Student: What surface of the target, an HNH endonuclease from Microthrixaceae, does this nanobody cover?

Here is the target: MAMETLSEAMTRLERDGYTESVAAHDDGLLHCSGCDAVCDPHDLTIDEVVRFEGDSNPDDEAVLFALNCGEHKSLYAVAFGPDTPPNDVAAVRALTKRHRDG

And the starting nanobody: QVQLQESGGGLVQAGGSLRLSCAASGRTIFIKAMGWFRQAPGKEREFVAAISTIGGRTNYADSVKGRFTISRDNAKNTVYLQMNSLKPEDTAVYYCAASLVASLRGLYDYWGQGTQVTVSS

The predicted pose of the binder on its target:
Amino acid sequence: MAMETLSEAMTRLERDGYTESVAAHDDGLLHCSGCDAVCDPHDLTIDEVVRFEGDSNPDDEAVLFALNCGEHKSLYAVAFGPDTPPNDVAAVRALTKRHRDG
Amino acid sequence: QVQLQESGGGLVQAGGSLRLSCAASGRTIFIKAMGWFRQAPGKEREFVAAISTIGGRTNYADSVKGRFTISRDNAKNTVYLQMNSLKPEDTAVYYCAASLVASLRGLYDYWGQGTQVTVSS
């Protein structure tokens, strides 16, 4: 059976209004790629988390977050593995702590 | 969806140079990395180089390090591969690829149709 791919999940969520993209920067915040918005991973809503496992290796694992940052609905995609950028590691830790505390 | 269009391939003498371009269109705001792969006849597709959208981090295959340079024009959603000191073993179809995550050696979600590079001795 075919599983939902990362790009299929992004297309589905875009239809649900998650039309912005964010990336983790050195300041510990998530920056909008197509706008000037900046979101604090400690102060936002996670509407959905989708996990994607690699075919044969945890180094291919990815996670997609559907985020609501004020009135901005955005997507944040992260690959997990030994080469995960430090900015993404920090952002995911912040999201995980906030989700657990809420 | 994302569409990728390569250009700049062709025939060149050994020791020569070529510059490949790859323009991304469509839902480009979700692209976190772009890169190049190549495939010679009868061989597996191999990684050549990649660059991240944020921070400009680069990664190169050992076989091209020091000879090839990847760069990106953020305003145009275009990446370039400057190929210098070309060798006959660089002959291959070169594919542009784009990833929705920032991992340079990981998953690539979108692929171009490829452009032929032929290096004659």

Tutor: The site takes in a helix near the N-terminus, several strands and their neighbouring loops. All structures and binding effects here are computed, not measured, and may be mistaken. Numbering runs sequentially along each chain, without an antibody scheme.

Student: How would tyrosine in place of the binder's Arg27, with histidine in place of Tyr110, change the interaction?

Tutor: It is predicted to weaken it. Neither this CDR1 and CDR3 mutant nor the start settles into a reliable pose, so contacts cannot say why. The start remains our reference, the best design so far.

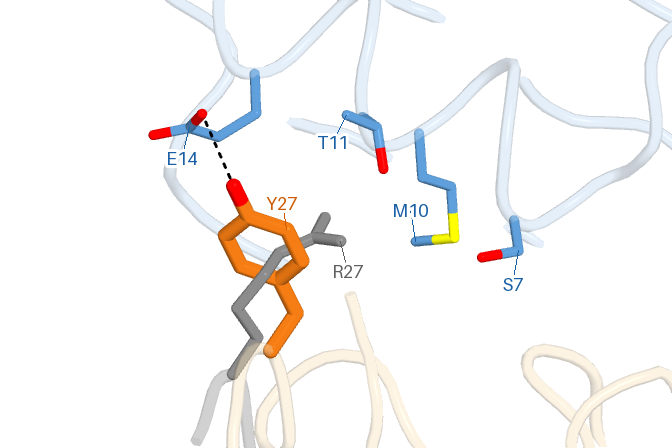
Tyrosine in place of Arg27 near target Met10 and Glu14, with the old side chain gray, the new one orange and the target's residues blue. In every panel, a dashed line is a polar contact in that particular model; the text follows the consensus of the predictions, so the two can differ.

Student: Is binding lower or higher with glutamine in place of Val101, in CDR3?

Tutor: Lower, by prediction. A small hydrophobic side chain becomes longer and polar, but the pose is too uncertain to interpret. Valine stays.

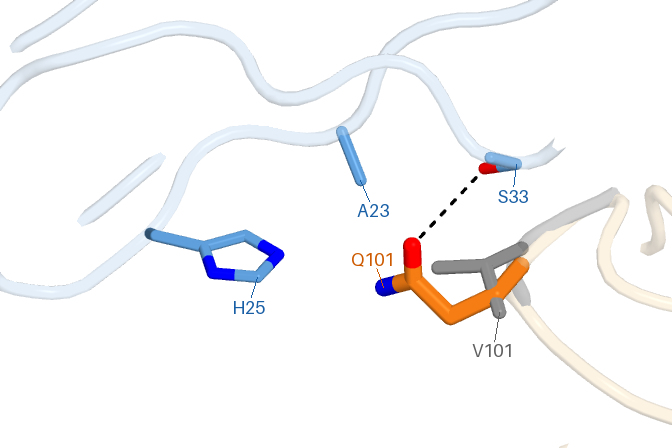
Glutamine in place of Val101 near target Ala23, His25 and Ser33, with the old binder laid onto the new pose.

Student: Tell me plainly whether histidine in place of Ile29, in CDR1, helps or harms.

Tutor: It is expected to harm binding. There is no dependable placement for either the isoleucine or the more polar ring, and the reference is unchanged.

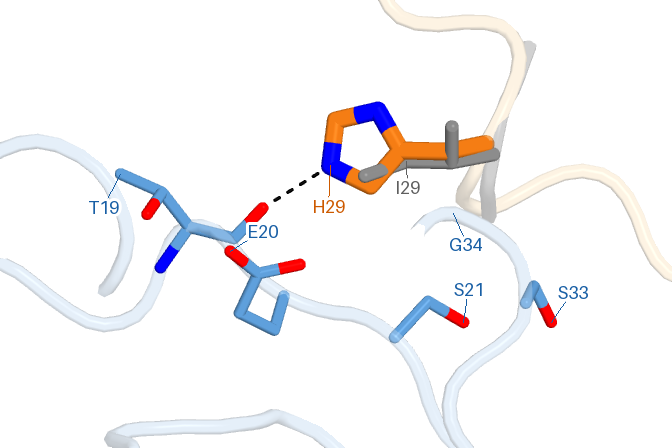
Histidine in place of Ile29 near target Glu20, Ser21 and Ser33.

Student: What would tyrosine in place of Ile29 do?

Tutor: It would weaken the modelled interaction. This larger ring also leaves the pose unresolved, so I cannot point to a clash or a lost contact.

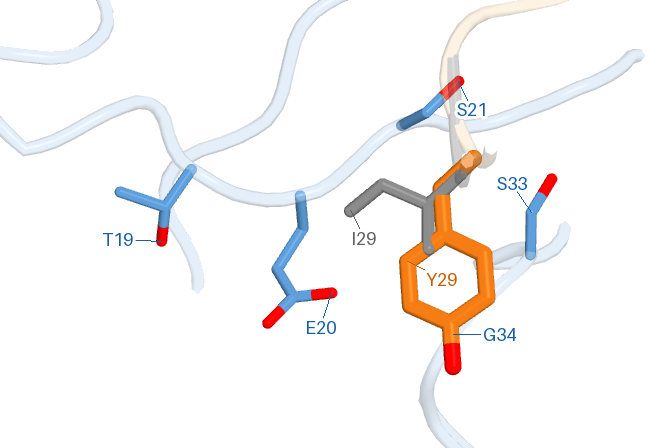
Tyrosine in place of Ile29 near target Thr19, Ser21 and Gly34.

Student: Is binding lower or higher with glutamine in place of Ile29 and phenylalanine in place of Arg57, in CDR2?

Tutor: Predicted binding is lower, again without a trustworthy pose. Either substitution could be responsible, and neither is kept.

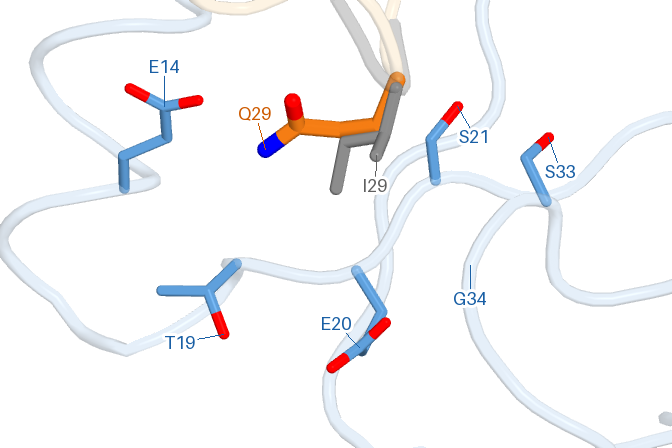
Glutamine in place of Ile29 near target Glu14, Glu20 and Ser21.

Student: Does arginine in place of Gly106, in CDR3, help or harm?

Tutor: It helps, in the prediction. A credible pose now appears, with Arg106 lying against the target's Asp60 and forming a salt bridge. Glycine has no side chain to offer that acidic loop, so the charge pair plausibly helps anchor the binder. This mutant becomes the reference.

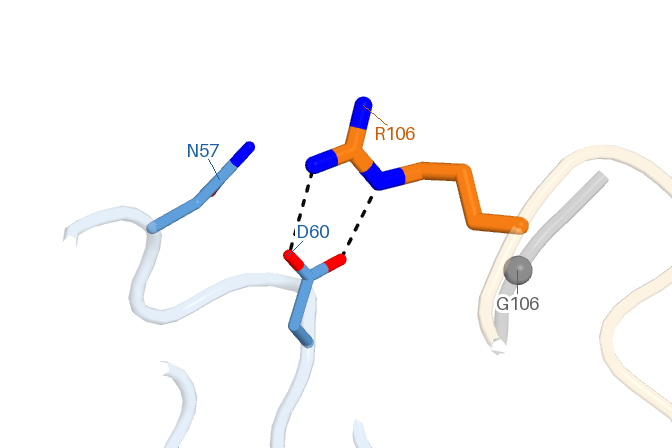
Arginine in place of Gly106 beside target Asn57 and Asp60.

Student: How would valine in place of Ile54, with tryptophan in place of Leu107, change things?

Tutor: They are predicted to strengthen binding greatly. In CDR2, Ile54 touches target Ala23 and His25, while valine keeps only His25. In CDR3, Leu107 rests on target Asp60, whereas tryptophan spreads over Phe52, Glu53, Gly54, Glu61, Ala62 and Ala79. The wider coverage is a tempting explanation, but this pair cannot tell us which substitution matters. Both enter the reference.

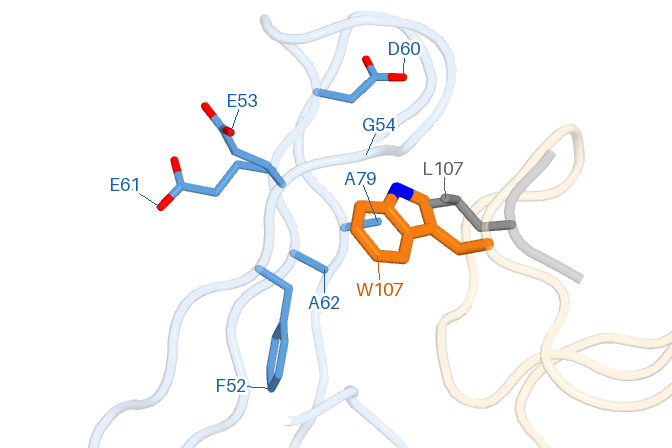
Tryptophan in place of Leu107 among target Phe52, Glu61, Ala62 and Ala79.

Student: Is binding lower or higher with aspartate in place of Gly55, in CDR2?

Tutor: Higher, as computed, though neither residue makes a lasting contact with the target. Elsewhere, the binder's Val54 moves from target His25 to Ala23, and its Ala102 meets target Pro85. The effect may be indirect, perhaps through loop shape. Asp55 is carried forward.

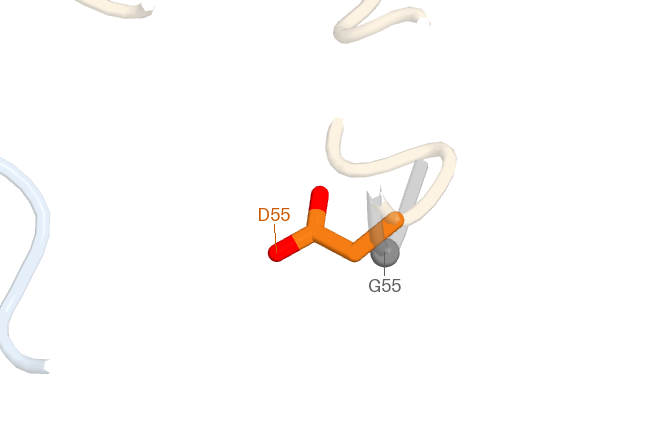
Aspartate in place of Gly55, with no target residue close enough to draw.

Student: Do tryptophan in place of Phe30 and proline in place of Leu100 help or harm?

Tutor: Neither, really, in the prediction. Phe30, in CDR1, sits against target Met10, Glu14, Glu20, Ser21 and Leu75, and tryptophan adds Thr19. Leu100, in CDR3, covers Leu6, Ser7 and Met10 on the target helix, and proline gives up Ser7. The binder's Lys32 and Asp109 gain hydrogen bonds to the target backbone and its Tyr110 reaches Ser7, while Ala102 leaves Pro85. Gains and losses may cancel, and the reference stands.

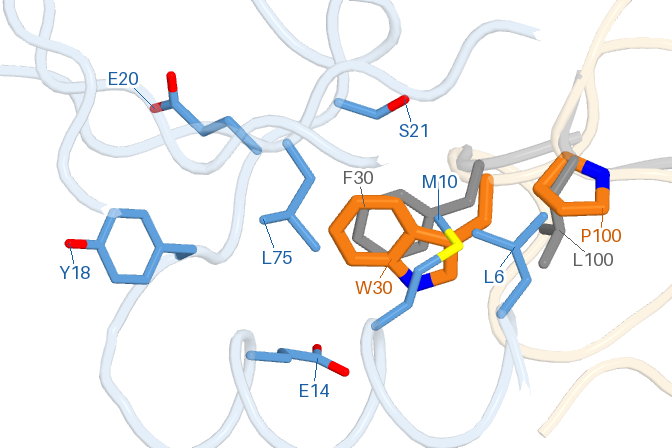
Tryptophan in place of Phe30 and proline in place of Leu100, near target Leu6, Met10, Ser21 and Leu75.

Student: How would arginine in place of Lys32, with glycine in place of Ser103, affect the interaction?

Tutor: The model has it weakening sharply. Lys32, in CDR1, hydrogen-bonds to the backbone of target Val22 and leans on Ala23. Arginine keeps both and adds hydrogen bonds to Ser21 and Ser33. Ser103, in CDR3, only grazes target Ala79 and Asp83, and glycine grazes just Asp83. These contacts don't account for so large a drop, although glycine might loosen the loop. Neither is kept.

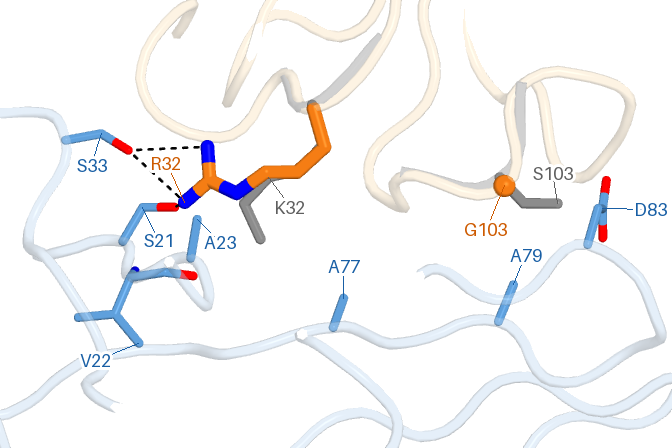
Arginine in place of Lys32 and glycine in place of Ser103, near target Val22, Ser33 and Asp83.

Student: Is binding lower or higher with asparagine in place of Phe30?

Tutor: Neither; it is predicted to be essentially the same. Asparagine still touches target Met10 and trades the ring's other packing for hydrogen bonds to Glu14 and Ser21. That patch mixes greasy and polar groups, which may let either chemistry serve. The reference keeps Phe30.

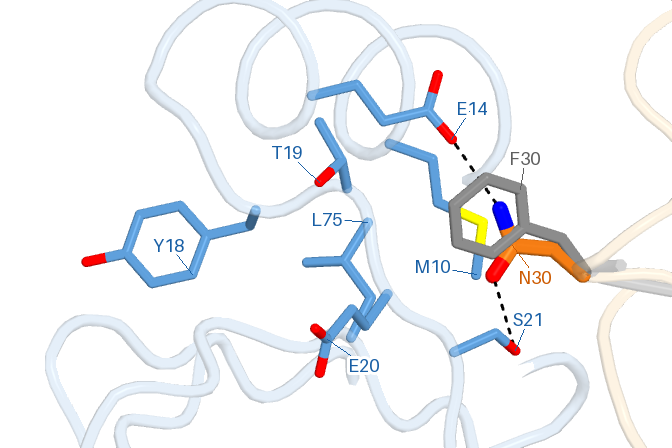
Asparagine in place of Phe30 near target Met10, Glu14 and Ser21.

Student: Plainly, do methionine in place of Lys32 and tyrosine in place of Asp109 help or harm?

Tutor: They do considerable harm to predicted binding. Methionine cannot donate lysine's hydrogen bond to the target's Val22 backbone, and merely brushes that strand. In CDR3, Tyr109 packs against target Leu6, which aspartate hardly reaches, and the binder's Tyr110 gains a hydrogen bond to Ser7. The lost backbone bond is a reasonable suspect, though the arginine mutant keeps it and also fares badly. The reference holds.

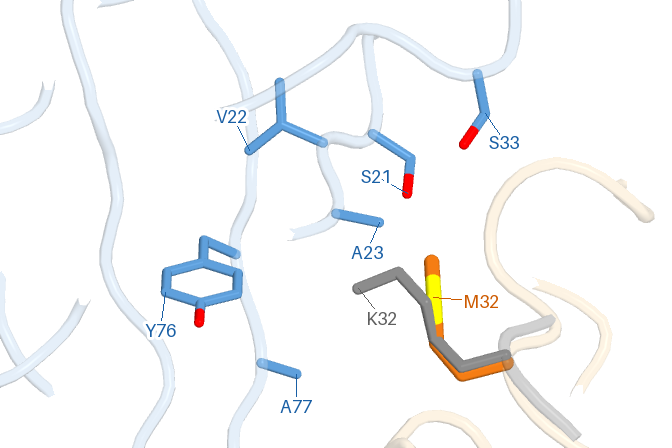
Methionine in place of Lys32 near target Ser21, Val22 and Ala23.

Student: How would serine in place of Arg27, with leucine in place of Phe30, change binding?

Tutor: It is expected to become much weaker. Arg27 forms a salt bridge with Glu14 on the target helix, while short, neutral serine makes no stable contact. Leucine only skims target Glu14 and Ser21, offering neither phenylalanine's broad packing nor asparagine's hydrogen bonds. Either loss could matter, and both substitutions are dropped.

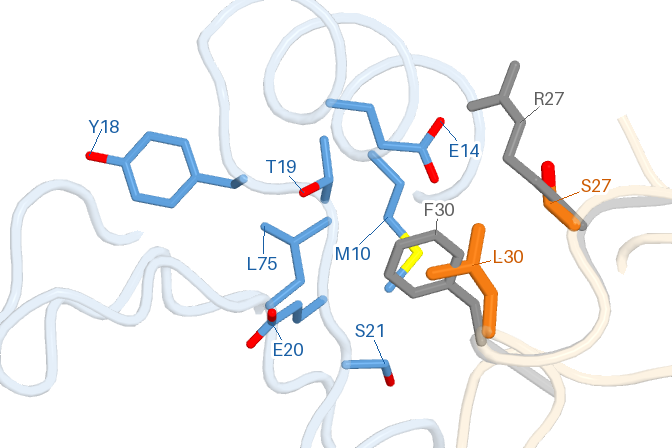
Leucine in place of Phe30 and serine in place of Arg27, near target Met10, Glu14 and Ser21.

Student: Is binding lower or higher with leucine back in place of Trp107?

Tutor: About the same, according to the model. Tryptophan lies against target Phe52, Glu61 and Ala62, while leucine makes only glancing contact with Asp60, Glu61 and Ala79. So the large ring seems dispensable in this background, and we cannot simply credit it with the earlier gain alongside Val54. The reference retains Trp107.

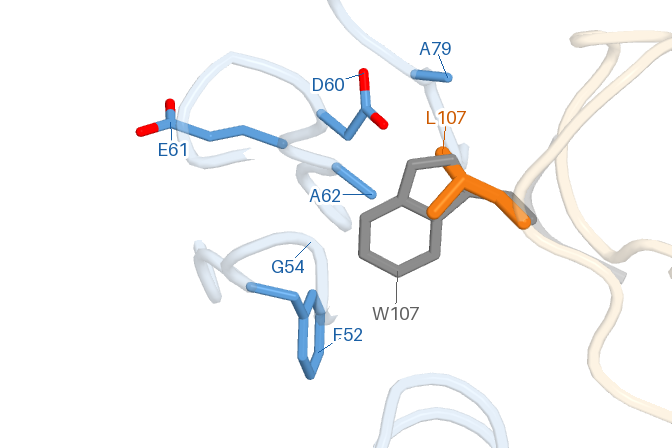
Leucine in place of Trp107 near target Phe52, Asp60, Glu61 and Ala79.

Student: Do leucine in place of Ile29 and tryptophan in place of Leu100 help or harm?

Tutor: They harm it, by prediction. Position 29 keeps its backbone hydrogen bond to target Ser21, but its packing shifts from Ser21 to Gly34. Tryptophan touches target Leu6 and Met10 but loses Ser7, and the binder's Ala102 leaves Pro85. The similarly performing proline mutant loses those last two contacts too, so they are an incomplete explanation. Neither substitution is adopted.

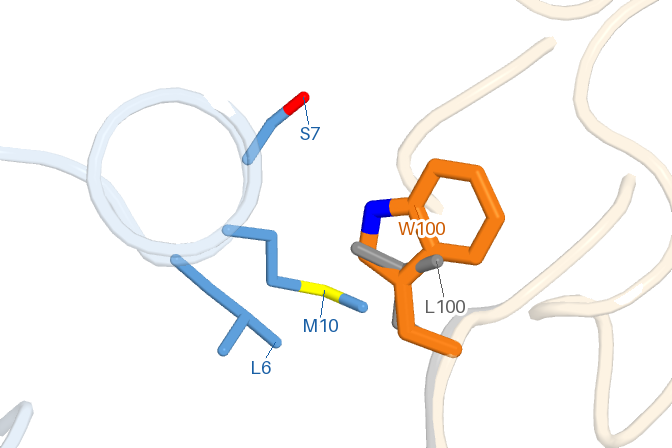
Tryptophan in place of Leu100 beside target Leu6, Ser7 and Met10.

Student: How would lysine in place of Arg27, with tyrosine in place of Ser103, change the interaction?

Tutor: They would strengthen it, as modelled. Lysine preserves the packing and salt bridge with target Glu14. Where serine scarcely reaches the target, tyrosine lies along Ala79, Gly81, Asp83 and Thr84 and hydrogen-bonds to the Asp83 backbone. The binder's Ile29 and Ala102 lose their packing on Ser21 and Pro85. Tyrosine looks the likelier contributor, though the pair leaves that open. This is the new reference.

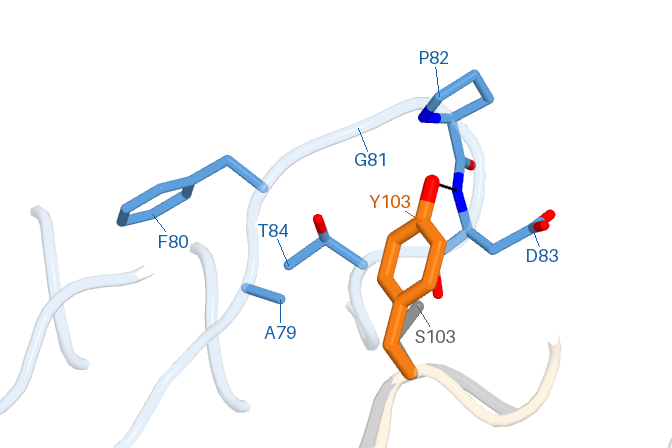
Tyrosine in place of Ser103 along target Ala79, Gly81, Asp83 and Thr84.

Student: Is binding lower or higher with glycine in place of Tyr103?

Tutor: Far lower, in the prediction. The packing and hydrogen bond vanish, leaving a faint touch on target Asp83, and the binder's Trp107 loses contact with Asp60. This single substitution shows tyrosine favored over glycine, probably because it fills the space along that target loop, though glycine's flexibility may also cost something. Tyr103 stays.

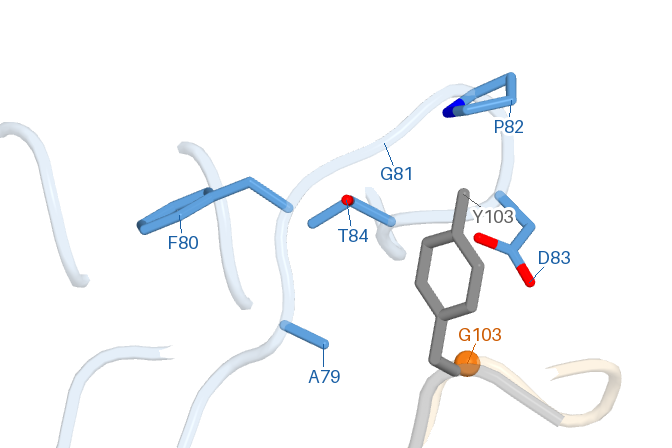
Glycine in place of Tyr103 near target Ala79, Asp83 and Thr84.

Student: Do threonine in place of Phe30 and isoleucine in place of Leu100 help or harm?

Tutor: They are predicted to harm binding. Of the ring's contacts with target Met10, Thr19, Glu20, Ser21 and Leu75, threonine keeps only Met10, without asparagine's hydrogen bonds. Isoleucine swaps target Ser7 for Ala77, and the binder's Ile29 loses its backbone bond to Ser21. A looser CDR1 may be the cause, but the substitutions are not separated. The reference is unchanged.

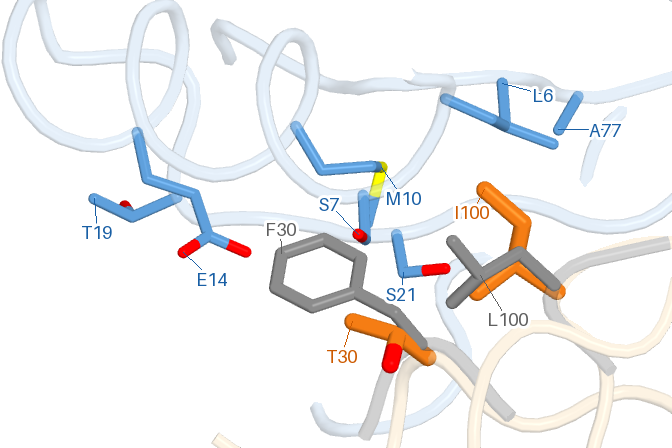
Threonine in place of Phe30 and isoleucine in place of Leu100, near target Leu6, Met10, Ser21 and Ala77.

Student: Which design comes out best overall?

Tutor: The one carrying Lys27, Val54, Asp55, Tyr103, Arg106 and Trp107. It has a confidently modelled interface and is predicted to bind far better than the start.

Its sequence is: QVQLQESGGGLVQAGGSLRLSCAASGKTIFIKAMGWFRQAPGKEREFVAAISTVDGRTNYADSVKGRFTISRDNAKNTVYLQMNSLKPEDTAVYYCAASLVAYLRRWYDYWGQGTQVTVSS

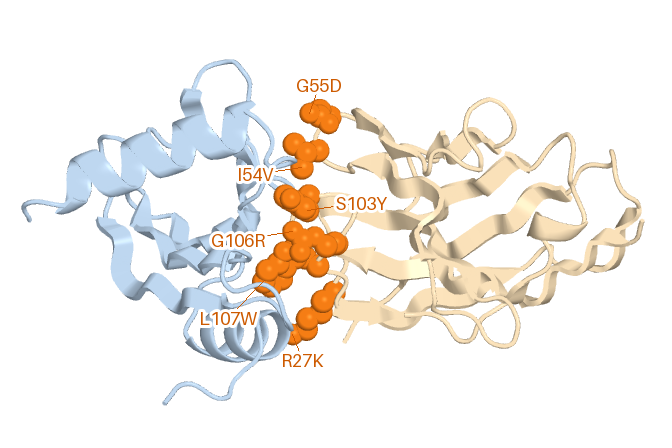
The whole final complex, with the target pale blue, the binder pale orange and the side chains that differ from the start as orange spheres.

Student: So what does this target want from a binder?

Tutor: The predictions favor positive side chains facing its acidic residues: arginine at binder position 106 for Asp60, and lysine or arginine at 27 for Glu14. They favor tyrosine at 103, whose ring and hydrogen bond suit the target loop around Asp83. These positions, with the rest of the CDR1 and CDR3 contacts, carry the interface.

Along the target strand from Ser21 to Ala23, the favored design uses Ile29 and Lys32 for hydrogen bonds and Val54 for packing. Position 30 appears to need either broad aromatic contact or asparagine's hydrogen bonds. Hydrophobic Leu100 covers the target helix, and Val101 covers target Ala77 to Ala79. Position 107 accepts tryptophan or leucine, and aspartate is preferred to glycine at 55 without steadily touching the target.

The predictions argue against glycine at 103, glutamine at 101, and histidine or tyrosine at 29, though the last three come from uncertain poses. Replacing Lys32, removing the charge at 27, and putting leucine or threonine at 30 also look risky, but that evidence comes only from paired substitutions.